# Mutating an antibody Fv against a DUF4176 protein

The target is a DUF4176 domain-containing protein from Erysipelotrichales, and the sequence used may be just one domain of it. The binder is an antibody Fv.

Target sequence: MLKEGTMVYFLMNGYVMSGQIMNVEGNEKEYTFSIEGYSGCEGPHVIYSNQIHYTVFLSQQEAEKYKDNPQMYLAAYC

Starting design: VH: EVQLQQSGPELVKPGASVKMSCKASGYTSDLYRFNWVKQSHGKSLEWIGRIENIDDDTFYNQKFKGKATLTVDKSSRTAHMELRSLTSADSALYFCVRADPPDGLAMQYWGQGTTVTVSS VL: DILLTQSPAILSVSPGERVSFSCRASQSVRSFLHWYQQRTNGSPRLVIKYASTLESGIPSRFSGSGSGTDFTLSINSVESEDIADYYCQQSLKTPWTFGGGTKLEIK

Backbone model:
């Protein structure tokens, strides 16, 4: 389970973006969170923990691998 | 592309356990998820759970907690599922399914299935 | 658990016709909805991923649409090899769940 304030990375318009997680809710295996400053579509964007490594990344290097994969972009899944 | 070969059919008695395998071959990612799916009567599909290669983290459908145990042997690229305390309700076709980035939230590569028959 | 309801249970069409499969989720799954084809005695095969992306190796006559709760798989000109059961599946929330399936028959 990621702690509040953990830095995560995501792709937007060909760039790696980052933000701290907040509003962590759930249990060790299944939880949701938001990324500070990211509202993607409309309203607060709730991210499910199973998206970690698959649209939300734990390092810049991990995110960089997928710049050419539109399905790995966070906004694609609003 | 990944190919999955599952172990052969199992005919077992009630109360027994069975451990089936799923071996991956072909080009593989450093990050992957193995899922297991039960198909009853050739129609109803139920997700049993998944195991991720990061820290061998496991996620179970609550219906199968205590019934199924998922493991992976990274050196041989083989996933295993053990079903315990078998009853006739466990008779089904069991698929292993693998997904690698960028498709890790889908069920991309399917094995041929392992038939489990629990006879009384 | 997120319930996926597929309708109708059976679609019976003539070769060359356009056919559409419906999948409705009990709550939003955003675009984390995938479609599978299963021929008799075969394993399921991924057809459409992430609501609308065609899987590699799948004929272009297949397409997918929708987001949130209402999803459609379409075949614009049905061929005999398309006779199969079709399932939708969501991967937004654990447990991952499947629809009950729609059987495609050719008249």
């Amino acid at each position: 389970m990621l702690k509040e304030g953990t830095m995560v990375y995501f792709l937007m318009n060909g760039y790696v973006m980052s933000g701290q997680i907040m509003n962590v809710e759930g249990n060790e295996k299944e939880y949701t969170f938001s990324i500070e400053g990211y509202s993607g579509c409309e309203g607060p964007h709730v991210i499910y923990s199973n998206q970690i490594h698959y649209t939300v990344f734990l390092s810049q290097q991990e995110a960089e691998k997928y710049k050419d994969n539109p399905q790995m972009y966070l906004a694609a899944y609003c | 592309e990944v190919q999955l070969q599952q172990s052969g059919p199992e005919l077992v008695k009630p109360g027994a356990s069975v451990k089936m395998s799923c071996k991956a071959s072909g080009y593989t990612s450093d990050l992957y998820r193995f899922n297991w799916v039960k198909q009853s009567h050739g129609k109803s599909l139920e997700w049993i759970g998944r195991i991720e290669n990061i820290d061998d983290d496991t996620f179970y459908n609550q219906k199968f907690k205590g019934k199924a145990t998922l493991t992976v042997d990274k050196s041989s690229r083989t996933a295993h599922m053990e079903l315990r305390s078998l009853t006739s309700a466990d008779s089904a076709l069991y698929f292993c399914v693998r997904a690698d980035p960028p498709d890790g939230l889908a069920m991309q590569y399917w094995g041929q299935g392992t038939t489990v028959t629990v006879s009384s | 658990d997120i319930l996926l309801t597929q309708s109708p249970a059976i679609l019976s069409v003539s070769p060359g016709e356009r056919v559409s499969f419906s999948c409705r989720a009990s709550q939003s799954v955003r675009s984390f909805l995938h479609w599978y084809q299963q021929r008799t005695n075969g394993s399921p095969r991924l057809v459409i991923k992430y609501a609308s992306t065609l899987e590699s190796g799948i004929p272009s006559r297949f397409s997918g649409s929708g987001s949130g709760t209402d999803f459609t798989l379409s075949i614009n000109s049905v061929e005999s090899e398309d006779i199969a059961d079709y399932y939708c599946q969501q991967s937004l929330k654990t447990p991952w769940t499947f629809g009950g399936g729609t059987k495609l028959e050719i008249k």

The site combines helical target residues, including N50, Q51, Y66, Q71, M72 and Y77, with loop residues such as K29, E30, Y48, H53 and Y54. Binder residues are always labelled heavy or light and are numbered sequentially along each chain; unlabelled residues belong to the target.

All structures and changes in binding described here are model predictions, not experimental observations. Each round mutates the current lead, initially the starting design, and is compared with it.

## 1. Heavy F59D + light Y50I

Heavy F59D + light Y50I is predicted to bind far more weakly and is dropped. In the current lead, heavy F59 in CDR-H2 rests against K29, and light Y50 in CDR-L2 lies against Q71 and Y77. The variant cannot be placed reliably on the target. Losing aromatic surface may be responsible, but the effects of the mutations cannot be separated.

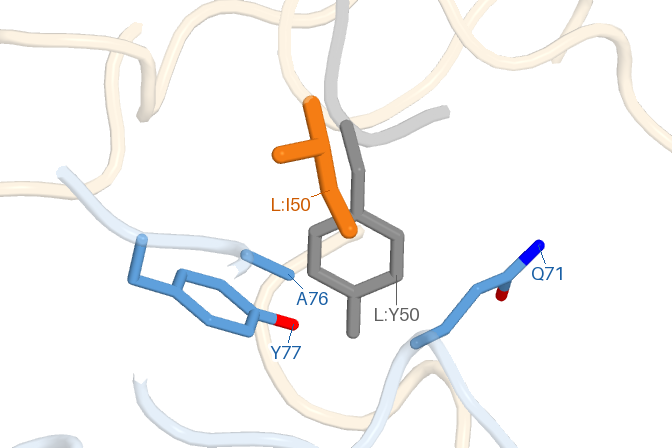
Light Y50I near Q71, A76 and Y77, with the old side chain in gray, the new one in orange and target residues in blue. Throughout, dashed lines are the polar contacts of just the one model drawn; the text goes by what most predictions agree on, which may be fewer bonds.

## 2. Light S31K

Light S31K leaves predicted binding essentially unchanged and is not kept. The serine in CDR-L1 only grazes A76, Y77 and C78, and the lysine grazes A76 alone. A long, charged side chain appears to be tolerated at this edge without finding a partner.

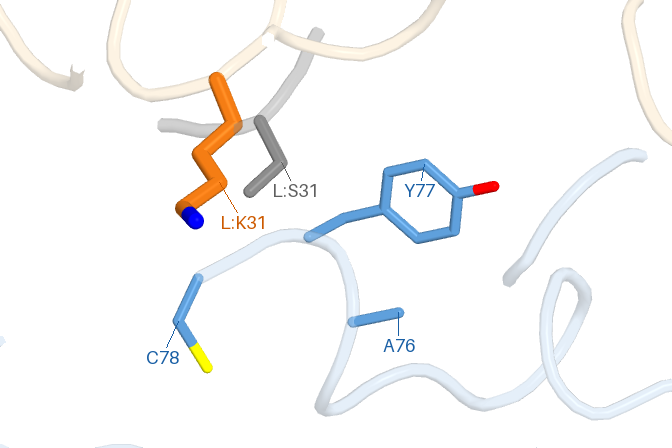
Light S31K beside A76, Y77 and C78.

## 3. Heavy R33F

With heavy R33F, the Fv is much less likely to bind, by the model, so the arginine stays. This CDR-H1 residue hydrogen-bonds to the backbone of N50 and lies against Y54. Phenylalanine could offer packing surface but cannot donate a hydrogen bond, which may be why the variant has no dependable binding pose.

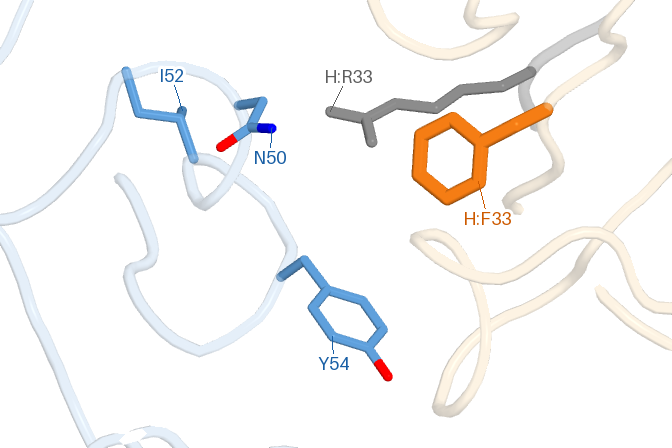
Heavy R33F with N50, I52 and Y54.

## 4. Light Y50K + light T94S

Light Y50K + light T94S performs about as well as the current lead in silico and is not adopted. The lysine gives up the tyrosine's packing against Q71 and Y77, only brushing Q71. In CDR-L3, serine keeps the threonine's hydroxyl and its backbone and side-chain hydrogen bonds to E30.

Heavy F59 gains contact with E30, while heavy D103 loses its hydrogen bond to Q71 and heavy L105 leaves Y54. The light Y50 ring thus seems dispensable in this combination.

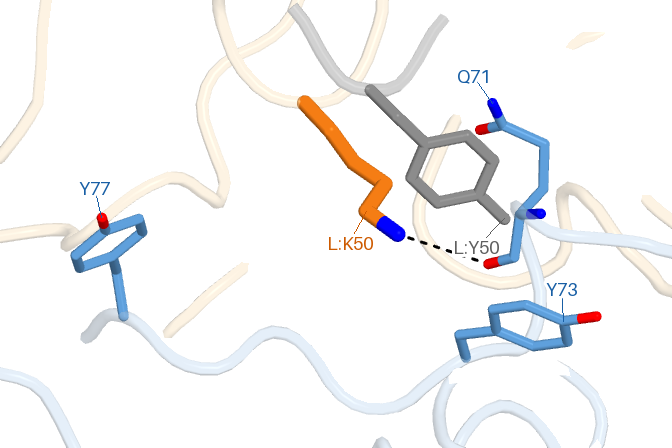
Light Y50K with Q71, Y73 and Y77.

## 5. Heavy T58S

Predicted binding is about the same with heavy T58S, and the current lead stands. This CDR-H2 position hydrogen-bonds to K29 through its backbone, which serine does equally well. The bond between heavy D103 and Q71 disappears again, with no evident cost.

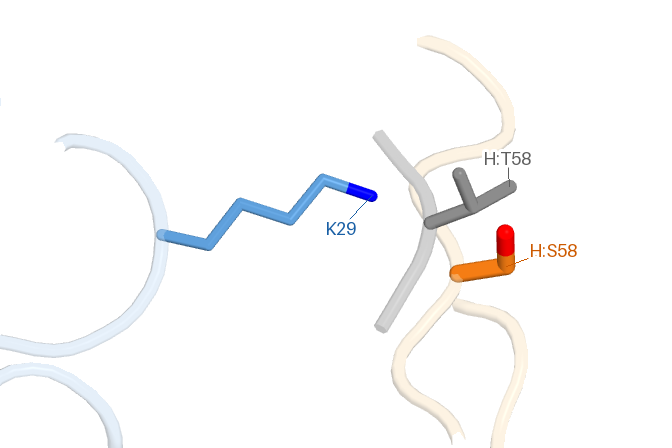
Heavy T58S next to K29.

## 6. Heavy P101A + light S31V

Heavy P101A + light S31V is predicted to bind more tightly and becomes the current lead. In CDR-H3, the proline's packing against Y54 and Y66 gives way to glancing alanine contacts with Y54, Y66 and M72. The valine settles against Y77, which serine only grazed.

In CDR-H1, heavy D30 gains a salt bridge with K65 and heavy L31 reaches Y54, although heavy L105 loses contact with that ring. The benefit could come from the valine's nonpolar surface, from a looser CDR-H3, or from both.

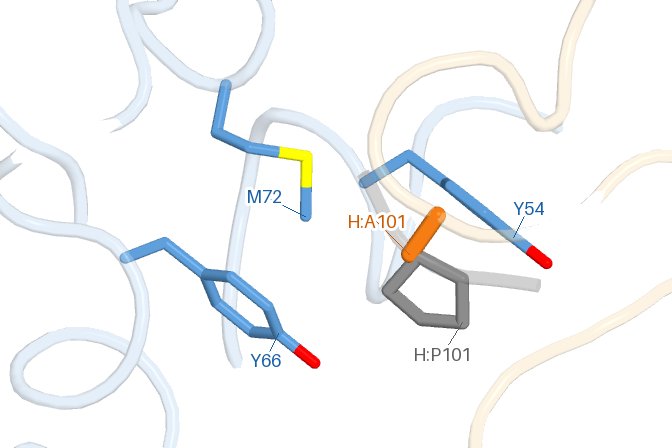
Heavy P101A among Y54, Y66 and M72.

## 7. Heavy L105F

Heavy L105F outperforms the current lead in silico and is carried forward. The leucine in CDR-H3 contacts only N50, whereas phenylalanine spans N50, Q51 and Y54. Heavy P102 also gains packing against N69. A broad, flat ring plausibly suits this patch of amide and aromatic side chains.

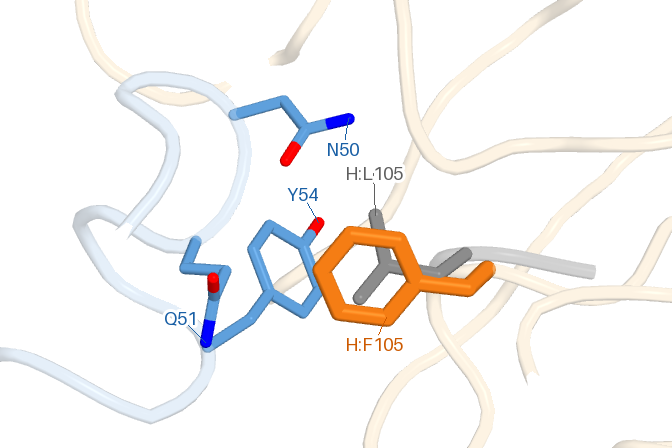
Heavy L105F with N50, Q51 and Y54.

## 8. Light F32G + light L92V

Predicted binding is sharply reduced by light F32G + light L92V, and the pair is discarded. Glycine removes the CDR-L1 ring that lies against Y77 and makes no lasting contact of its own. In CDR-L3, valine still meets Y48 but lacks the leucine's backbone hydrogen bond to N50. Either loss could contribute.

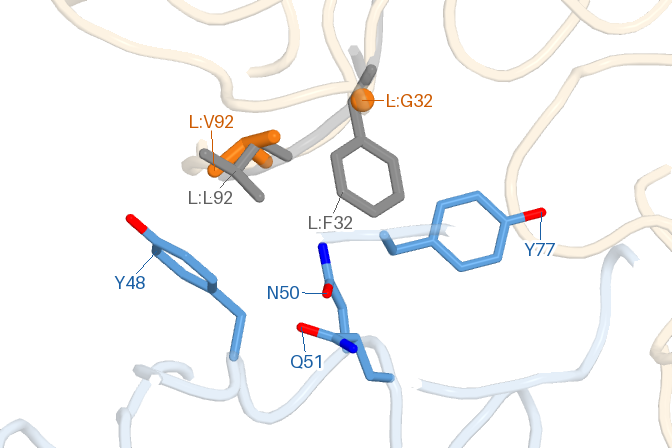
Light F32G + light L92V with Y48, N50, Q51 and Y77.

## 9. Heavy Y32H + heavy P102E

By the model, heavy Y32H + heavy P102E is far less likely to bind, and it is set aside. Heavy Y32 in CDR-H1 is only marginally in contact with Y54, while heavy P102 in CDR-H3 nestles against N69, Q71 and M72. The variant yields no trustworthy pose. Trading a rigid, nonpolar ring for a charge beside M72 is a plausible cause, though the histidine may share the blame.

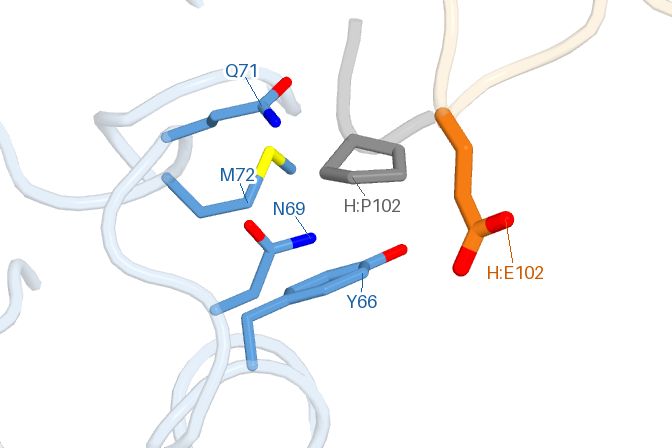
Heavy P102E with Y66, N69, Q71 and M72.

## 10. Heavy A101F + light V31F

Heavy A101F + light V31F underperforms heavily in silico and is not retained. The alanine sits just within reach of Y54 and M72, and the valine rests on Y77. With phenylalanine at both positions, the complex is no longer modelled with confidence. Crowding is possible, perhaps at heavy 101, since light 31 has already accommodated a long lysine.

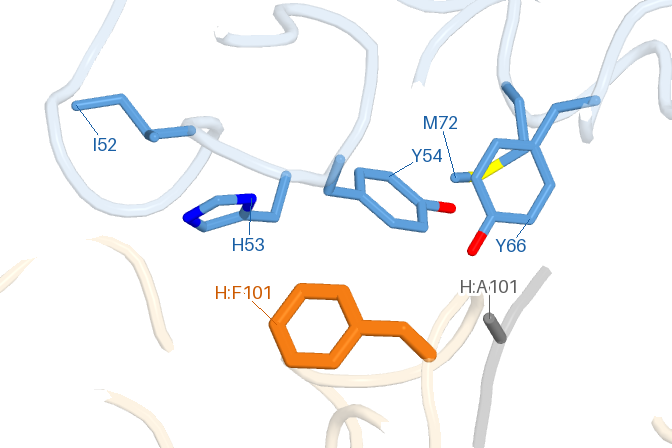
Heavy A101F with H53, Y54, Y66 and M72.

## 11. Light S91G

Light S91G is predicted to bind much more weakly, so the serine remains. The backbone hydrogen bond from this CDR-L3 position to N50 survives, and the changes appear elsewhere. Heavy R33 loses its hold on both N50 and Y54, and heavy L31 also leaves Y54.

New contacts form, from the heavy P102 backbone to N69, heavy F105 to H53 and light Y50 to Y54, but evidently do not compensate. The serine may help maintain a loop shape that positions both chains around N50.

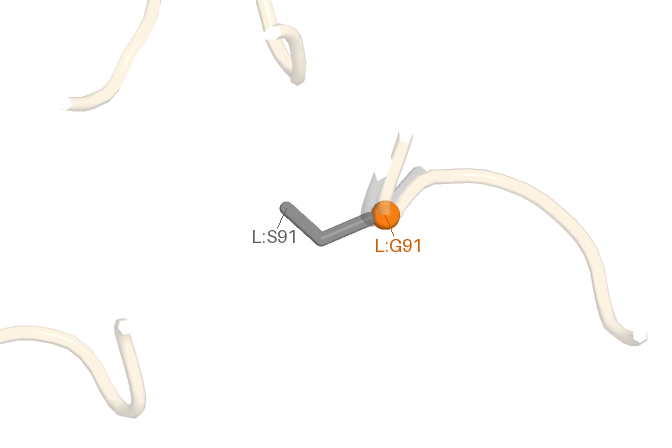
Light S91G, with no target residue close enough to be drawn.

## 12. Heavy D103W + light T94V

Heavy D103W + light T94V greatly reduces predicted binding and goes no further. In the current lead, heavy D103 in CDR-H3 skims Q71 and light T94 sits against E30. The variant has no reliable pose to inspect. Tryptophan may be too bulky here, and valine puts a nonpolar group beside a carboxylate, but neither is tested alone.

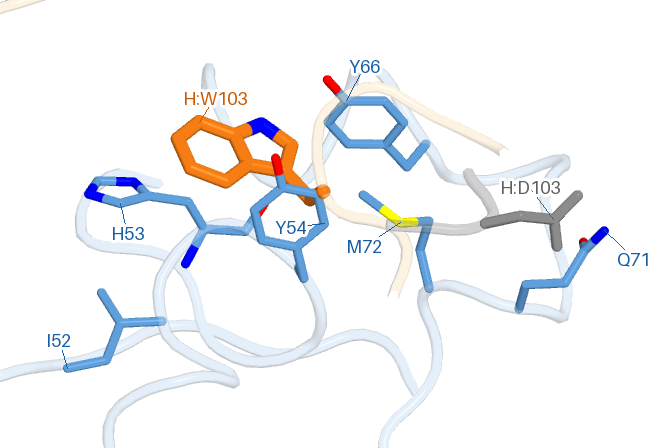
Heavy D103W, laid onto the earlier design's pose, with Y54, Y66, Q71 and M72.

## 13. Heavy L31K + heavy R33N

The model rates heavy L31K + heavy R33N as much less likely to bind, and both original residues stay. Heavy L31 lies against the rings of H53, Y54 and Y66, while heavy R33 engages Y54 and the N50 backbone. No convincing complex emerges for the variant. Lysine brings charge to an aromatic patch, and asparagine is probably too short to stand in for arginine.

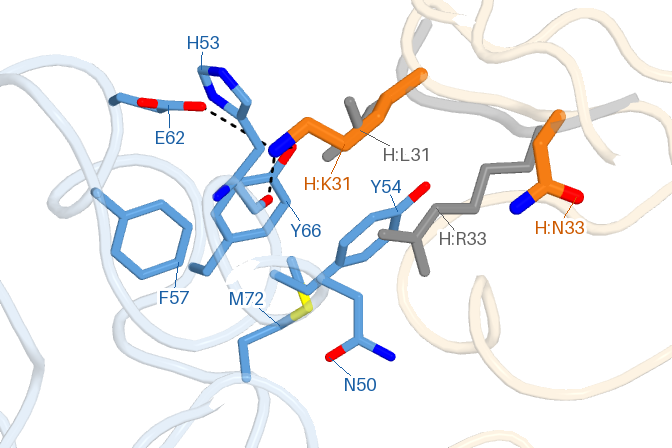
Heavy L31K + heavy R33N with N50, H53, Y54 and Y66.

## 14. Heavy F105S + light T94N

Heavy F105S + light T94N shows no clear change in predicted binding and does not replace the current lead. Serine abandons the phenylalanine's contacts with N50, Q51 and Y54, while asparagine stays against E30 as threonine did. The contacts do not explain why this costs so little after the gain in round 7. The asparagine might compensate, but that is untested.

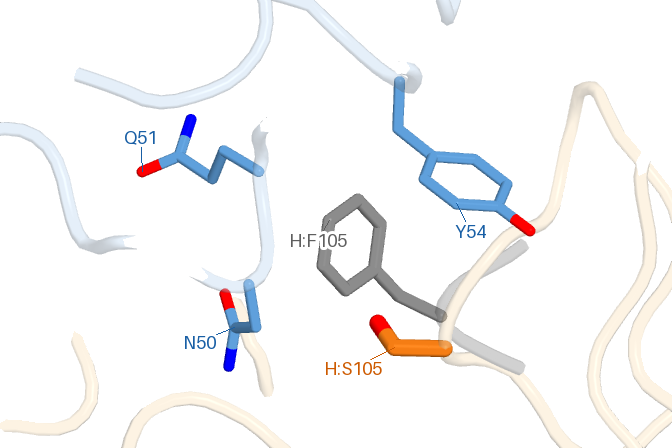
Heavy F105S with N50, Q51 and Y54.

## 15. Heavy F105H + light Y50R

In silico, heavy F105H + light Y50R underperforms by a wide margin and is rejected. It replaces the ring against N50, Q51 and Y54 and the ring against Y77 with more polar groups, and the resulting pose is uncertain. Each position has tolerated a polar residue in another pairing, so the cause may lie in these particular side chains or in changing both at once.

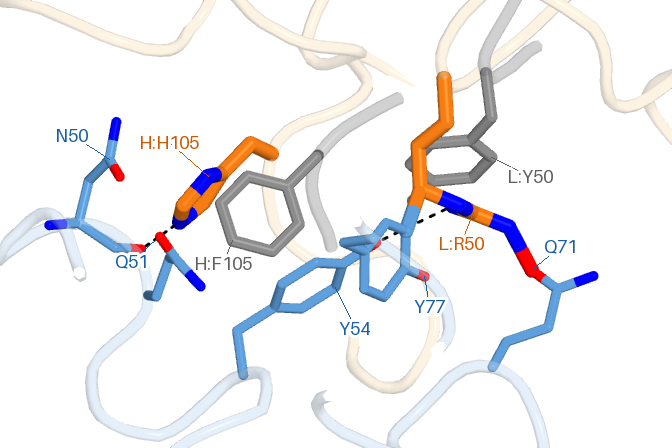
Heavy F105H + light Y50R with N50, Q51, Y54, Q71 and Y77.

## 16. Heavy L31E + light L92I

Heavy L31E + light L92I is predicted to bind more weakly, leaving the current lead in place. Glutamate keeps the leucine's contacts with Y54 and Y66, but loses H53 and comes close to E62, where like charges would repel.

Isoleucine retains Y48 but, like valine in round 8, lacks the backbone hydrogen bond to N50, suggesting that β-branching suits light 92 poorly. New hydrogen bonds to N50 from heavy R33 and heavy R50 do not make up the difference.

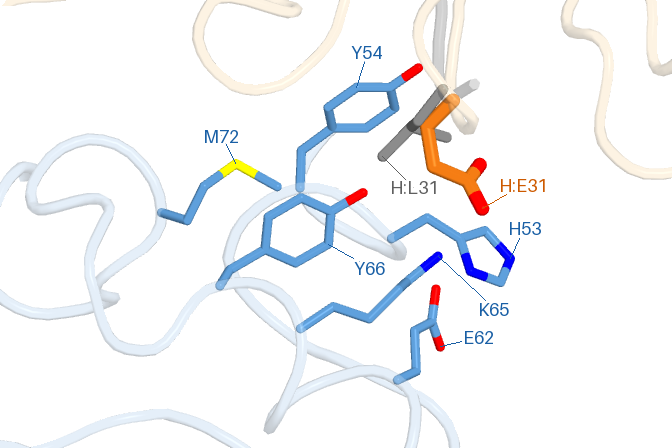
Heavy L31E with H53, Y54, E62 and Y66.

## 17. Heavy R50I + heavy T58Y

Predicted binding falls with heavy R50I + heavy T58Y, and neither CDR-H2 mutation is kept. Isoleucine loses the arginine's faint contact with N50. Tyrosine merely brushes K29, without the backbone hydrogen bond that threonine and serine both support, perhaps because its bulk shifts the loop. Light S91 also loses its backbone bond to N50.

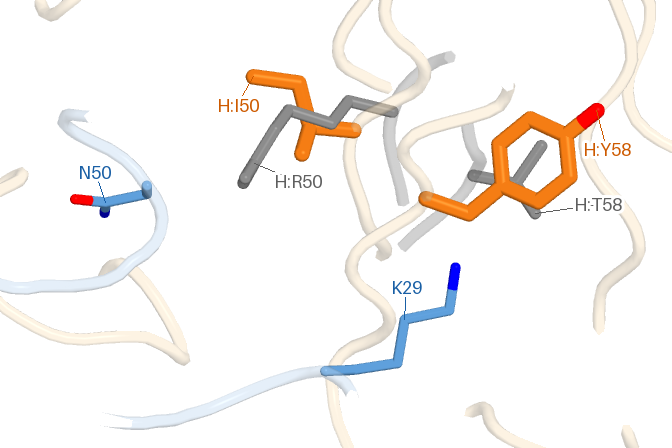
Heavy R50I + heavy T58Y with K29 and N50.

## 18. Heavy F34M + light V31K

Heavy F34M + light V31K improves predicted binding and becomes the current lead. Neither phenylalanine nor methionine at heavy 34 in CDR-H1 makes a persistent target contact, and the lysine exchanges the valine's packing against Y77 for a glancing contact with C78.

These contacts do not account for the gain. Lysine at light 31 was neutral in round 2, so methionine may act indirectly on the shape of CDR-H1, although the background differs and the mutations are not separated.

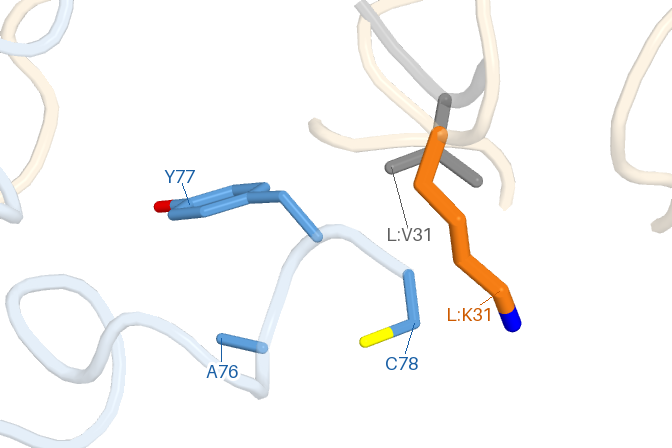
Light V31K beside A76, Y77 and C78.

## The final design

The best design overall comes from round 18. Relative to the start, it carries heavy F34M + heavy P101A + heavy L105F + light S31K. It is predicted to bind far more tightly, and its interface is modelled with confidence.

Final design: VH: EVQLQQSGPELVKPGASVKMSCKASGYTSDLYRMNWVKQSHGKSLEWIGRIENIDDDTFYNQKFKGKATLTVDKSSRTAHMELRSLTSADSALYFCVRADAPDGFAMQYWGQGTTVTVSS VL: DILLTQSPAILSVSPGERVSFSCRASQSVRKFLHWYQQRTNGSPRLVIKYASTLESGIPSRFSGSGSGTDFTLSINSVESEDIADYYCQQSLKTPWTFGGGTKLEIK

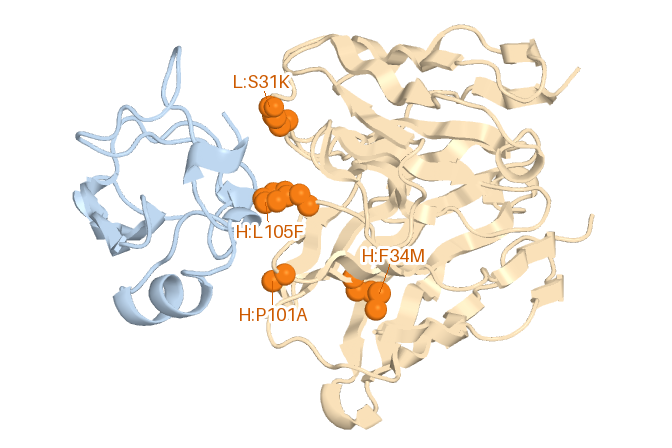
The whole final complex, with the target in pale blue, the binder in pale orange and side chains that differ from the start as orange spheres.

## What the predictions favor at this site

The interface centres on N50 and the neighbouring H53 and Y54. The predictions favor arginine at heavy 33, which bonds to the N50 backbone and lies against Y54, and serine at light 91 and leucine at light 92, whose backbones bond to N50. Nonpolar side chains cover the rings, with heavy L31 on H53 and Y54, heavy I54 on H53 and light L92 on Y48. Phenylalanine is preferred to leucine at heavy 105, although it is not indispensable.

On one flank, compact heavy A101 and heavy P102 fit against M72, while the light F32 and light Y50 rings meet Y77. On the other, K29 pairs with the charge of heavy D57, the ring of heavy F59 and the backbone of a small residue at heavy 58. E30 is compatible with a small polar residue at light 94. Light 31 accepts serine, valine or lysine, and the best design has methionine at heavy 34.

The clearest changes to avoid are phenylalanine at heavy 33 and glycine at light 91, each very costly on its own in the model. Evidence from paired mutations also argues, less firmly, against charge at heavy 31 or 102, large rings at heavy 58, 101 or 103, β-branching at light 92, and removing the ring at light 32.